# Substitutions in a minibinder against KhpA

The target is the bacterial RNA-binding protein KhpA.

Target sequence: MFSPMTPKDFLSFIINALVSHEADVIIEQREDELGTLLTLKVNTQDMGTIIGKEGKTINAIRTVLRVYGSKMDARVNLKVIED

Starting binder sequence: EEEEEEEEEEEEEEDDDDEEDDEDDEERVKALLFLNRKVQRRAQRMMRSAGDDGSPSPDEIRIILYPYRLLFYILREAMDYVRRRRRRRRRKRQ

Predicted complex (target, then binder):
């Protein structure tokens, strides 16, 4: 029953460790011509935490997803939705 | 003697860029360590809340820790990835 962890699941474990409002986290996974696209939406109060100073935290998350994708033979991209 | 072209000696900007790249990579490693710490704390919270009395069974421990073990492995690989890129950009001039 344990299929390989999906990109969405992998990202959710990271995001849930960072945010204060886990119930507001929305992650969607869809395919595009570049591979797998993850879109992330979080509570406005958690947006600064996800982005980090000068975007360093979100870029670190993107790096982690790149390494994850390399190991899972998948191309994974991340977009953060601002609302 | 390699003073063939003084125009190629505009390396002071390259040196500054190289130093700034090192600083940027260090900040990336710090951000990765930050993520690692947050993931560790969440795993501990999940284990504490598992089981009827806060003592998760062996199977619950395995299920809780499995995704976090992968996360820690990937985080370490990501830090190595960043450090390898830094080494490639530094080109040996010393």
């Amino acid at each position: 029953m344990f299929s390989p962890m999906t990109p969405k699941d992998f990202l959710s474990f990271i995001i849930n460790a960072l945010v204060s409002h886990e119930a507001d986290v929305i992650i969607e996974q869809r395919e595009d011509e570049l591979g797998t696209l993850l879109t992330l939406k979080v509570n406005t109060q958690d947006m600064g935490t996800i982005i980090g100073k000068e975007g360093k935290t979100i870029n670190a998350i993107r790096t982690v997803l790149r390494v994850y994708g390399s190991k899972m033979d998948a191309r994974v991209n991340l977009k953060v939705i601002e609302d | 003697e390699e003073e063939e072209e003084e125009e190629e000696e505009e390396e002071e900007e390259e040196d500054d860029d190289d130093e700034e790249d090192d600083e940027d990579d260090e900040e990336r490693v710090k951000a990765l360590l930050f993520l690692n710490r947050k993931v560790q704390r969440r795993a501990q919270r999940m284990m504490r809340s598992a089981g009827d009395d806060g003592s998760p069974s062996p199977d619950e421990i395995r299920i809780i820790l499995y995704p976090y073990r992968l996360l820690f492995y990937i985080l370490r690989e990501a830090m190595d990835y960043v450090r390898r890129r830094r080494r490639r950009r530094r080109r040996k001039r010393q």

All structures and outcomes here are computed predictions, untested by experiment.

## Step 1

Problem: The starting design is the first parent sequence. How does it respond to the binder substitutions Leu35Phe/Tyr68Arg?

Solution: The pair is strongly disfavored by the calculation and is dropped. Leu35, in the binder's first helix, rests against target Leu18, Ala60 and Ile61, while Tyr68, in the second, grazes target Phe13. The variant has no reliable placement. Crowding by phenylalanine or a charge beside a nonpolar surface could be responsible.

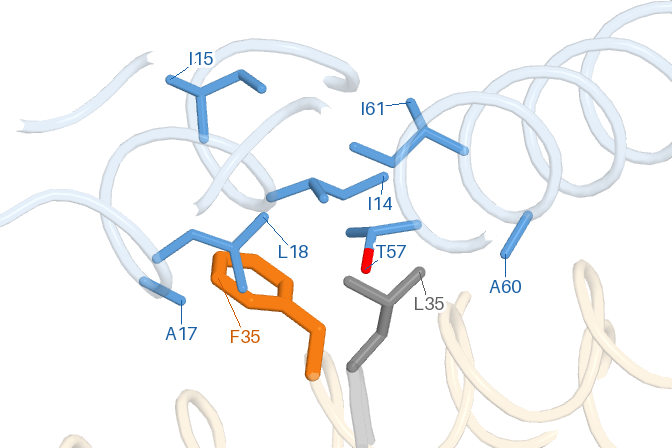
Leu35Phe overlaid on the parent pose, with the old side chain gray, the new one orange and target residues, including Leu18, Ala60 and Ile61, blue. The close-ups each come from a single predicted structure, whose polar contacts are dashed; some don't hold up in repeat predictions, and the text doesn't count them.

## Step 2

Problem: What does Tyr66Arg do in the second helix?

Solution: It is predicted to bind better and gives the new parent sequence. The tyrosine makes no lasting contact, whereas arginine lies against target Phe2. Its long, flexible side chain may reach the target's N-terminus more easily.

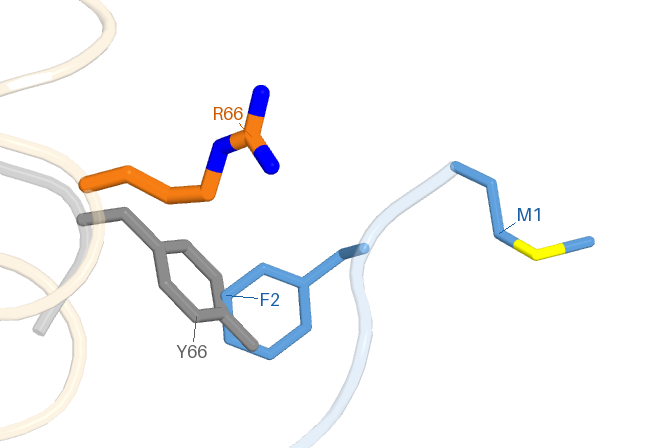
Tyr66Arg beside target Met1 and Phe2.

## Step 3

Problem: How does Phe34Asn, in the first helix, fare?

Solution: Predicted binding is far worse, so Phe34 stays. Its ring normally covers target Leu18, and with asparagine the binder cannot be placed with confidence. A small polar amide is probably a poor replacement at this hydrophobic contact.

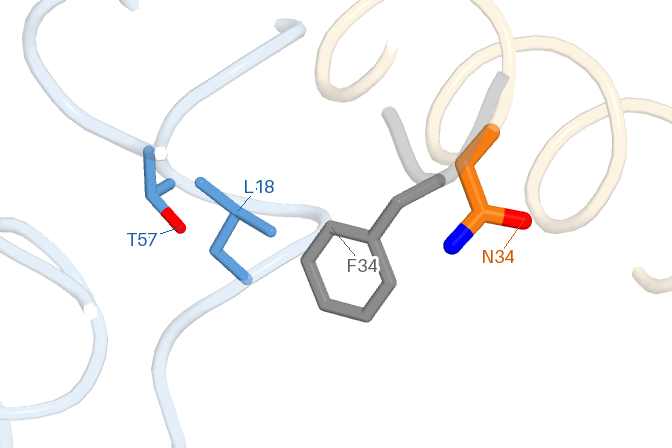
Phe34Asn overlaid on the parent pose, near target Leu18 and Thr57.

## Step 4

Problem: What follows from Leu35Phe/Lys38His/Arg66Asp?

Solution: The calculation heavily disfavors the set, and the parent sequence stands. In the parent, Leu35 meets target Leu18, Ala60 and Ile61, Lys38 meets target Ala17 and Leu18, and Arg66 meets target Phe2. No dependable complex emerges for the variant. Leu35Phe again comes under suspicion, but its companions could also account for the loss.

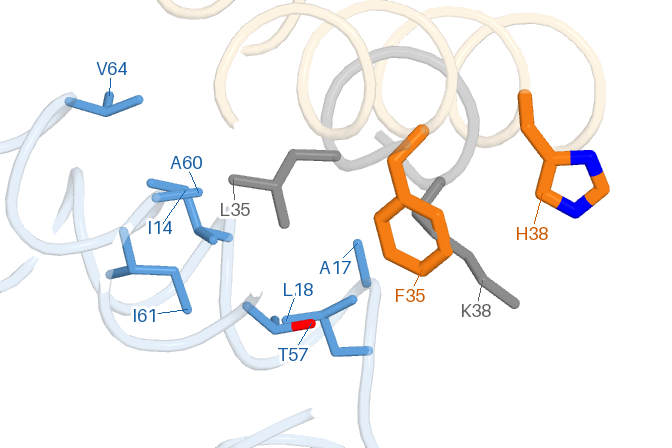
Leu35Phe/Lys38His with target Ala17, Leu18, Ala60 and Ile61.

## Step 5

Problem: Glu77Gln removes a charge from the second helix. What is the effect?

Solution: The variant is predicted to bind much worse and is discarded. Glu77 only brushes target Val67 in the parent, which does not explain why glutamine leaves the binding mode uncertain. In the starting design, however, Glu77 forms a salt bridge with target Lys71, so its negative charge may matter.

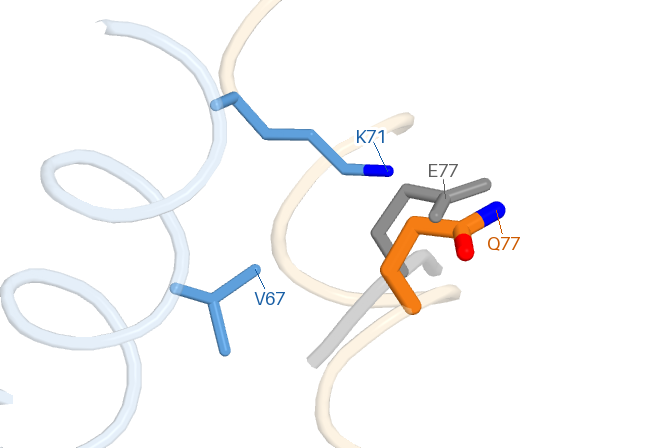
Glu77Gln near target Val67 and Lys71.

## Step 6

Problem: Val39Glu adds a charge to the first helix. How is it received?

Solution: It is sharply disfavored, and valine is retained. Val39 lightly touches target Ala17, while the glutamate variant finds no convincing pose. A carboxylate may be costly at the edge of a nonpolar patch, where it could lose surrounding water without gaining a partner.

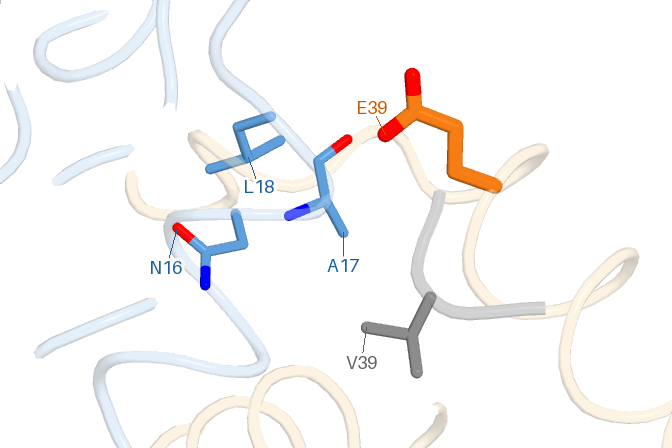
Val39Glu overlaid on the parent pose, beside target Asn16, Ala17 and Leu18.

## Step 7

Problem: What happens with Asp17Trp/Phe34Thr/Arg42Gln?

Solution: Much worse binding is predicted, and none of the three is kept. In the parent, binder Asp17 sits in a loop without steady contact, and Phe34 leans on target Leu18. Arg42 lies along target Asn16 and Ala17, hydrogen-bonds to the Asn16 backbone and forms a salt bridge with target Glu22. The variant cannot be reliably positioned. Given step 3, losing the Phe34 ring may be enough to explain this.

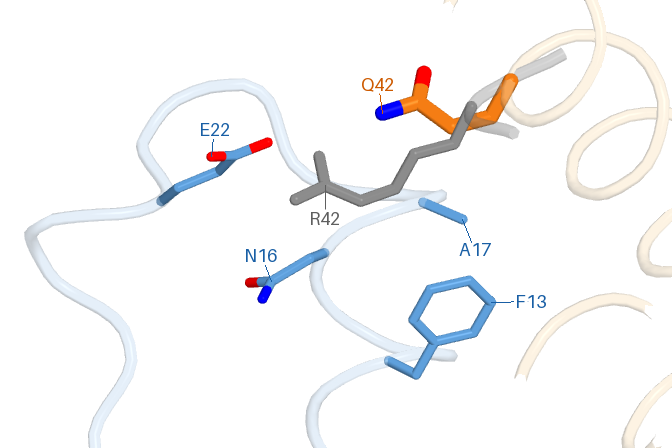
Arg42Gln with target Phe13, Asn16, Ala17 and Glu22.

## Step 8

Problem: How does Asp15Met/Ala31Leu/Leu32Val compare with the parent sequence?

Solution: The calculation strongly disfavors it, and it is set aside. Binder loop position 15 has no steady contact either way. Ala31 grazes target Lys56 and Ala60, whereas Leu31 presses on target Leu18, Ala60 and Ile61. Position 32 exchanges packing against target Ala60 for a faint touch on Val64.

The binder shifts, pairing its Glu23 with target Lys56 and bringing its Arg28 to target Ala60 and Thr63. Meanwhile Leu35 loses target Ala60 and Ile61, and Lys38 loses target Leu18. The larger Leu31 may be competing for the surface that Leu35 occupies.

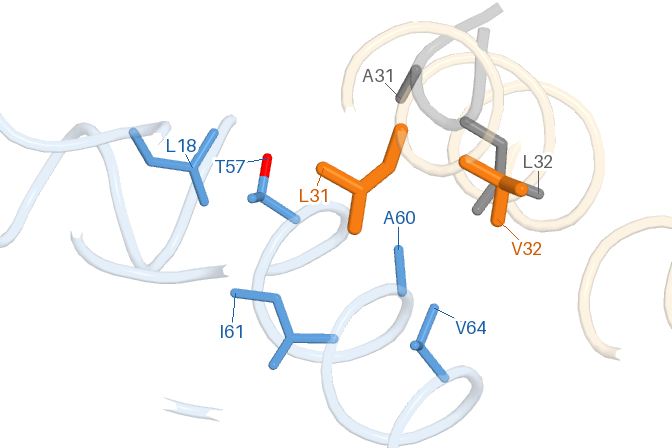
Ala31Leu/Leu32Val near target Leu18, Ala60, Ile61 and Val64, with the old binder overlaid on the new pose.

## Step 9

Problem: Arg28Leu/Leu70Ile/Val82Lys alters both helices. What is the result?

Solution: It is predicted to bind worse, so the parent sequence remains. Position 28 moves from a light touch on target Thr63 to packing against Val64 and Val67. Position 70 trades target Phe2 and Met5 for Phe13, and position 82 loses its slight contact with target Thr63.

As the pose changes, binder Asp24 gains a salt bridge to target Arg66, and Ala31 settles on target Ala60 and Thr63. Binder Glu27, Leu32 and Phe34 lose target Lys56, Ala60 and Leu18, respectively. These losses may outweigh the gains, though no single substitution can be blamed.

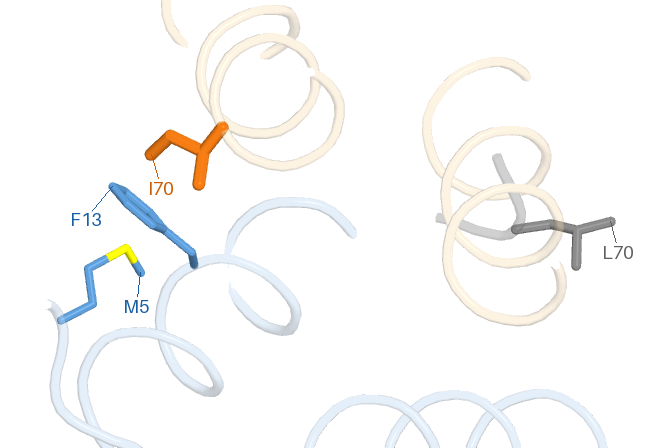
Leu70Ile near target Met5 and Phe13, with the old binder overlaid on the new pose.

## Step 10

Problem: What comes of Tyr81Phe, which removes a hydroxyl from the second helix?

Solution: Predicted binding is about the same, and tyrosine stays. Tyr81 rests on target Thr63, while phenylalanine just reaches target Arg66. The hydroxyl appears to contribute little.

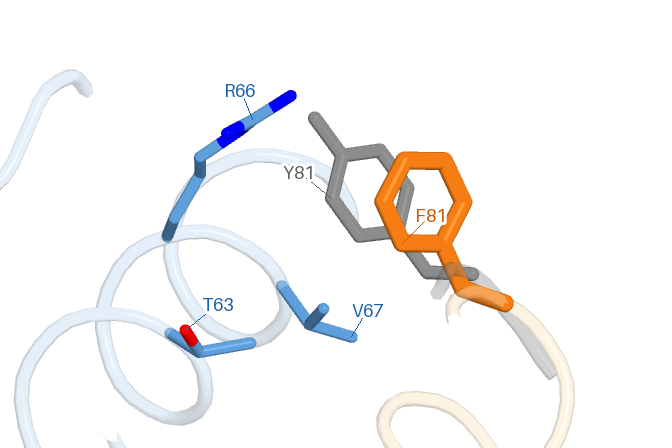
Tyr81Phe with target Thr63, Arg66 and Val67.

## Step 11

Problem: How does the binder respond to Glu20Met/Tyr68Phe/Leu70Phe?

Solution: The set is favored by the calculation and becomes the parent sequence. Binder loop position 20 remains without steady contact, and position 68 keeps its packing against target Phe13. Leu70 touches target Phe2 and Met5, whereas Phe70 sits among target Met5, Phe10 and Tyr68. A ring plausibly suits these aromatic neighbors, although its effect is not separated from the other substitutions.

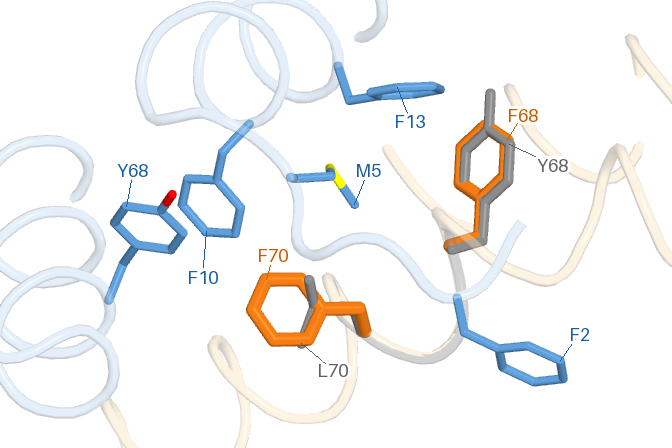
Binder Tyr68Phe/Leu70Phe with target Met5, Phe10, Phe13 and Tyr68.

## Step 12

Problem: What does Pro67Asn/Leu71Val do to the second helix's fit?

Solution: Better binding is predicted, and both substitutions are carried forward. Asn67 keeps proline's contacts with target Met5 and Phe13. Val71 retains target Phe10 and Phe13 but exchanges Ile14 for Met5, and binder Leu75 now reaches target Val64. Replacing proline or shortening side chain 71 may let the helix settle more snugly.

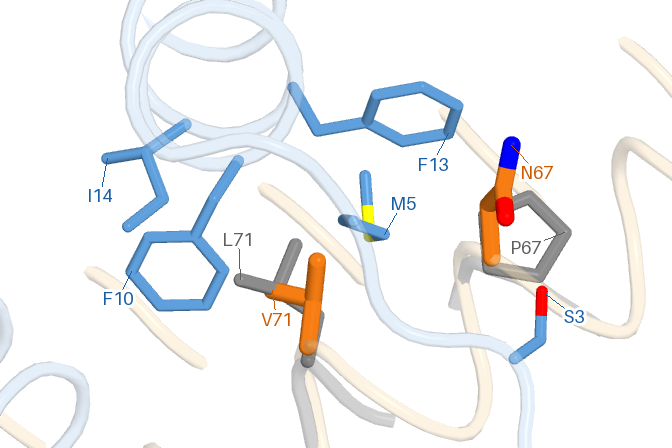
Pro67Asn/Leu71Val with target Met5, Phe10, Phe13 and Ile14.

## Step 13

Problem: How does Leu35Ile, an exchange of isomers, turn out?

Solution: The calculation has no clear preference, so leucine remains. Of leucine's target partners Leu18, Ala60 and Ile61, isoleucine keeps only Ala60, but binder Val39 gains packing against target Ala17. The site seems to tolerate another aliphatic side chain of the same size.

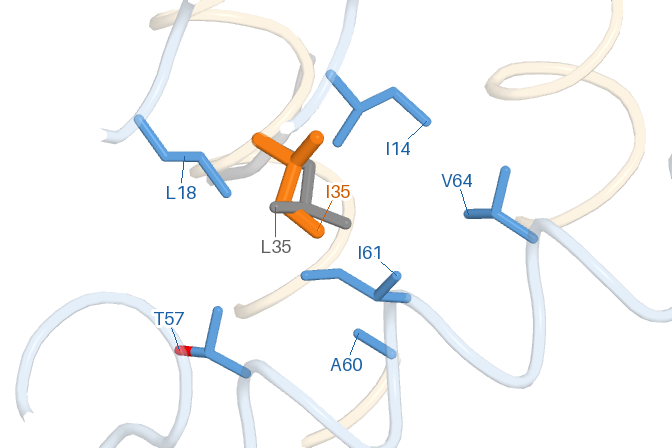
Leu35Ile with target Leu18, Ala60 and Ile61.

## Step 14

Problem: What is the effect of Glu4Asp near the binder's N-terminus?

Solution: The prediction is essentially unchanged, and the parent sequence is kept. Neither residue makes steady target contact from this loop, and both carry the same charge.

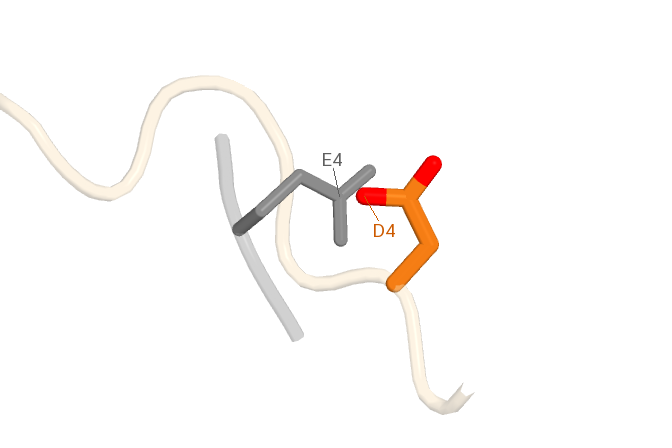
Glu4Asp, with the old binder overlaid on the new pose and no target residue near enough to draw.

## Step 15

Problem: How do the loop substitutions Glu7Thr/Asp16Glu fare?

Solution: They are neither favored nor disfavored, and are not adopted. Neither binder position engages the target consistently before or after, which probably explains the indifference.

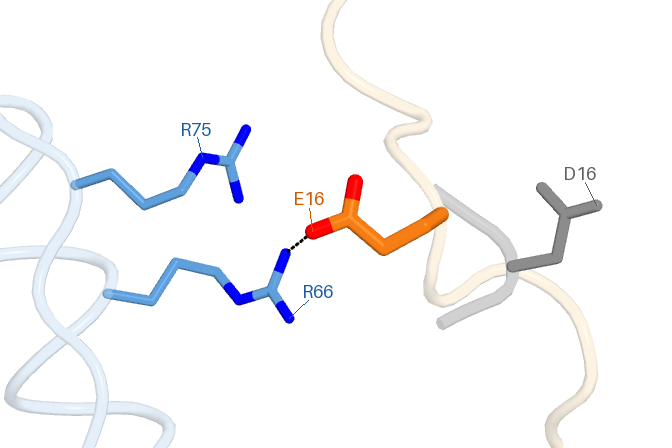
Asp16Glu with target Arg66 and Arg75.

## Step 16

Problem: What results from Glu13Leu/Leu32Ile/Arg42Asn?

Solution: The variant is predicted to bind about as well as the parent sequence, which is retained. Binder Leu13 gains a loop contact with target Ser70, and position 32 moves from target Ala60 to Val64. Asn42 keeps target Ala17 but loses Asn16 and the salt bridge to Glu22. That bridge may be dispensable, or the other substitutions may compensate.

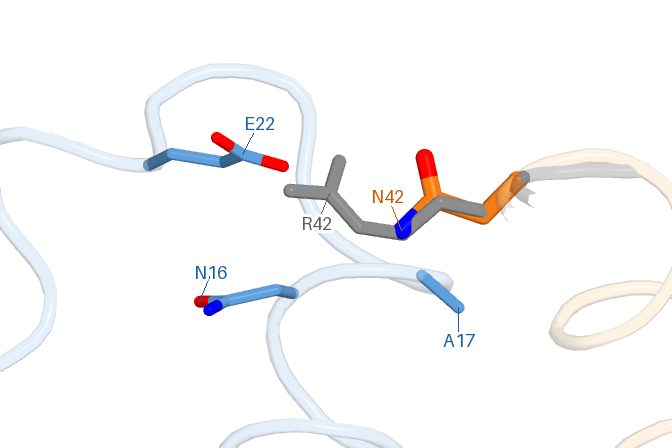
Arg42Asn with target Asn16, Ala17 and Glu22.

## What the predictions favor against KhpA

The best design comes from step 12 and carries Glu20Met/Tyr66Arg/Pro67Asn/Tyr68Phe/Leu70Phe/Leu71Val. It is predicted to bind far better than the start, with a confidently modelled interface.

Final binder sequence: EEEEEEEEEEEEEEDDDDEMDDEDDEERVKALLFLNRKVQRRAQRMMRSAGDDGSPSPDEIRIILRNFRFVFYILREAMDYVRRRRRRRRRKRQ

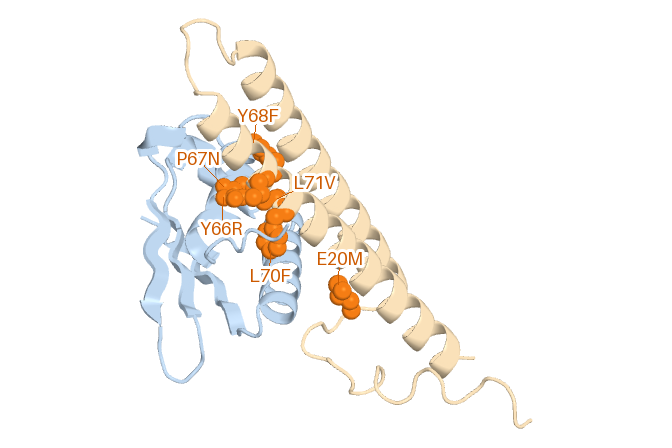
The final complex, with the target pale blue, the binder pale orange and side chains that differ from the start as orange spheres.

On the binder's first helix, the predictions favor hydrophobic cover for target Leu18, Ala60 and Ile61, using phenylalanine at 34 and leucine or isoleucine at 35. Around these, Arg28 hydrogen-bonds to target Thr63 and Arg42 pairs with target Glu22, though the latter appears replaceable.

On the second helix, they favor Asn67, Phe68, Phe70 and Val71 as a group against target Met5, Phe10, Phe13 and Tyr68. Binder Ile74, Leu75 and Ala78 extend this nonpolar face to target Val64 and Val67. Single substitutions support two flanking charges: Arg66, which in the final model hydrogen-bonds to target Ser3, and Glu77, which pairs with target Lys71.

The clearest things to avoid in the binder are a small polar residue at 34, an acid at 39 and loss of the charge at 77. Extra bulk at 31 or 35 is also suspect, although it appears only in combinations. Conservative substitutions in the binder's N-terminal loop make little predicted difference.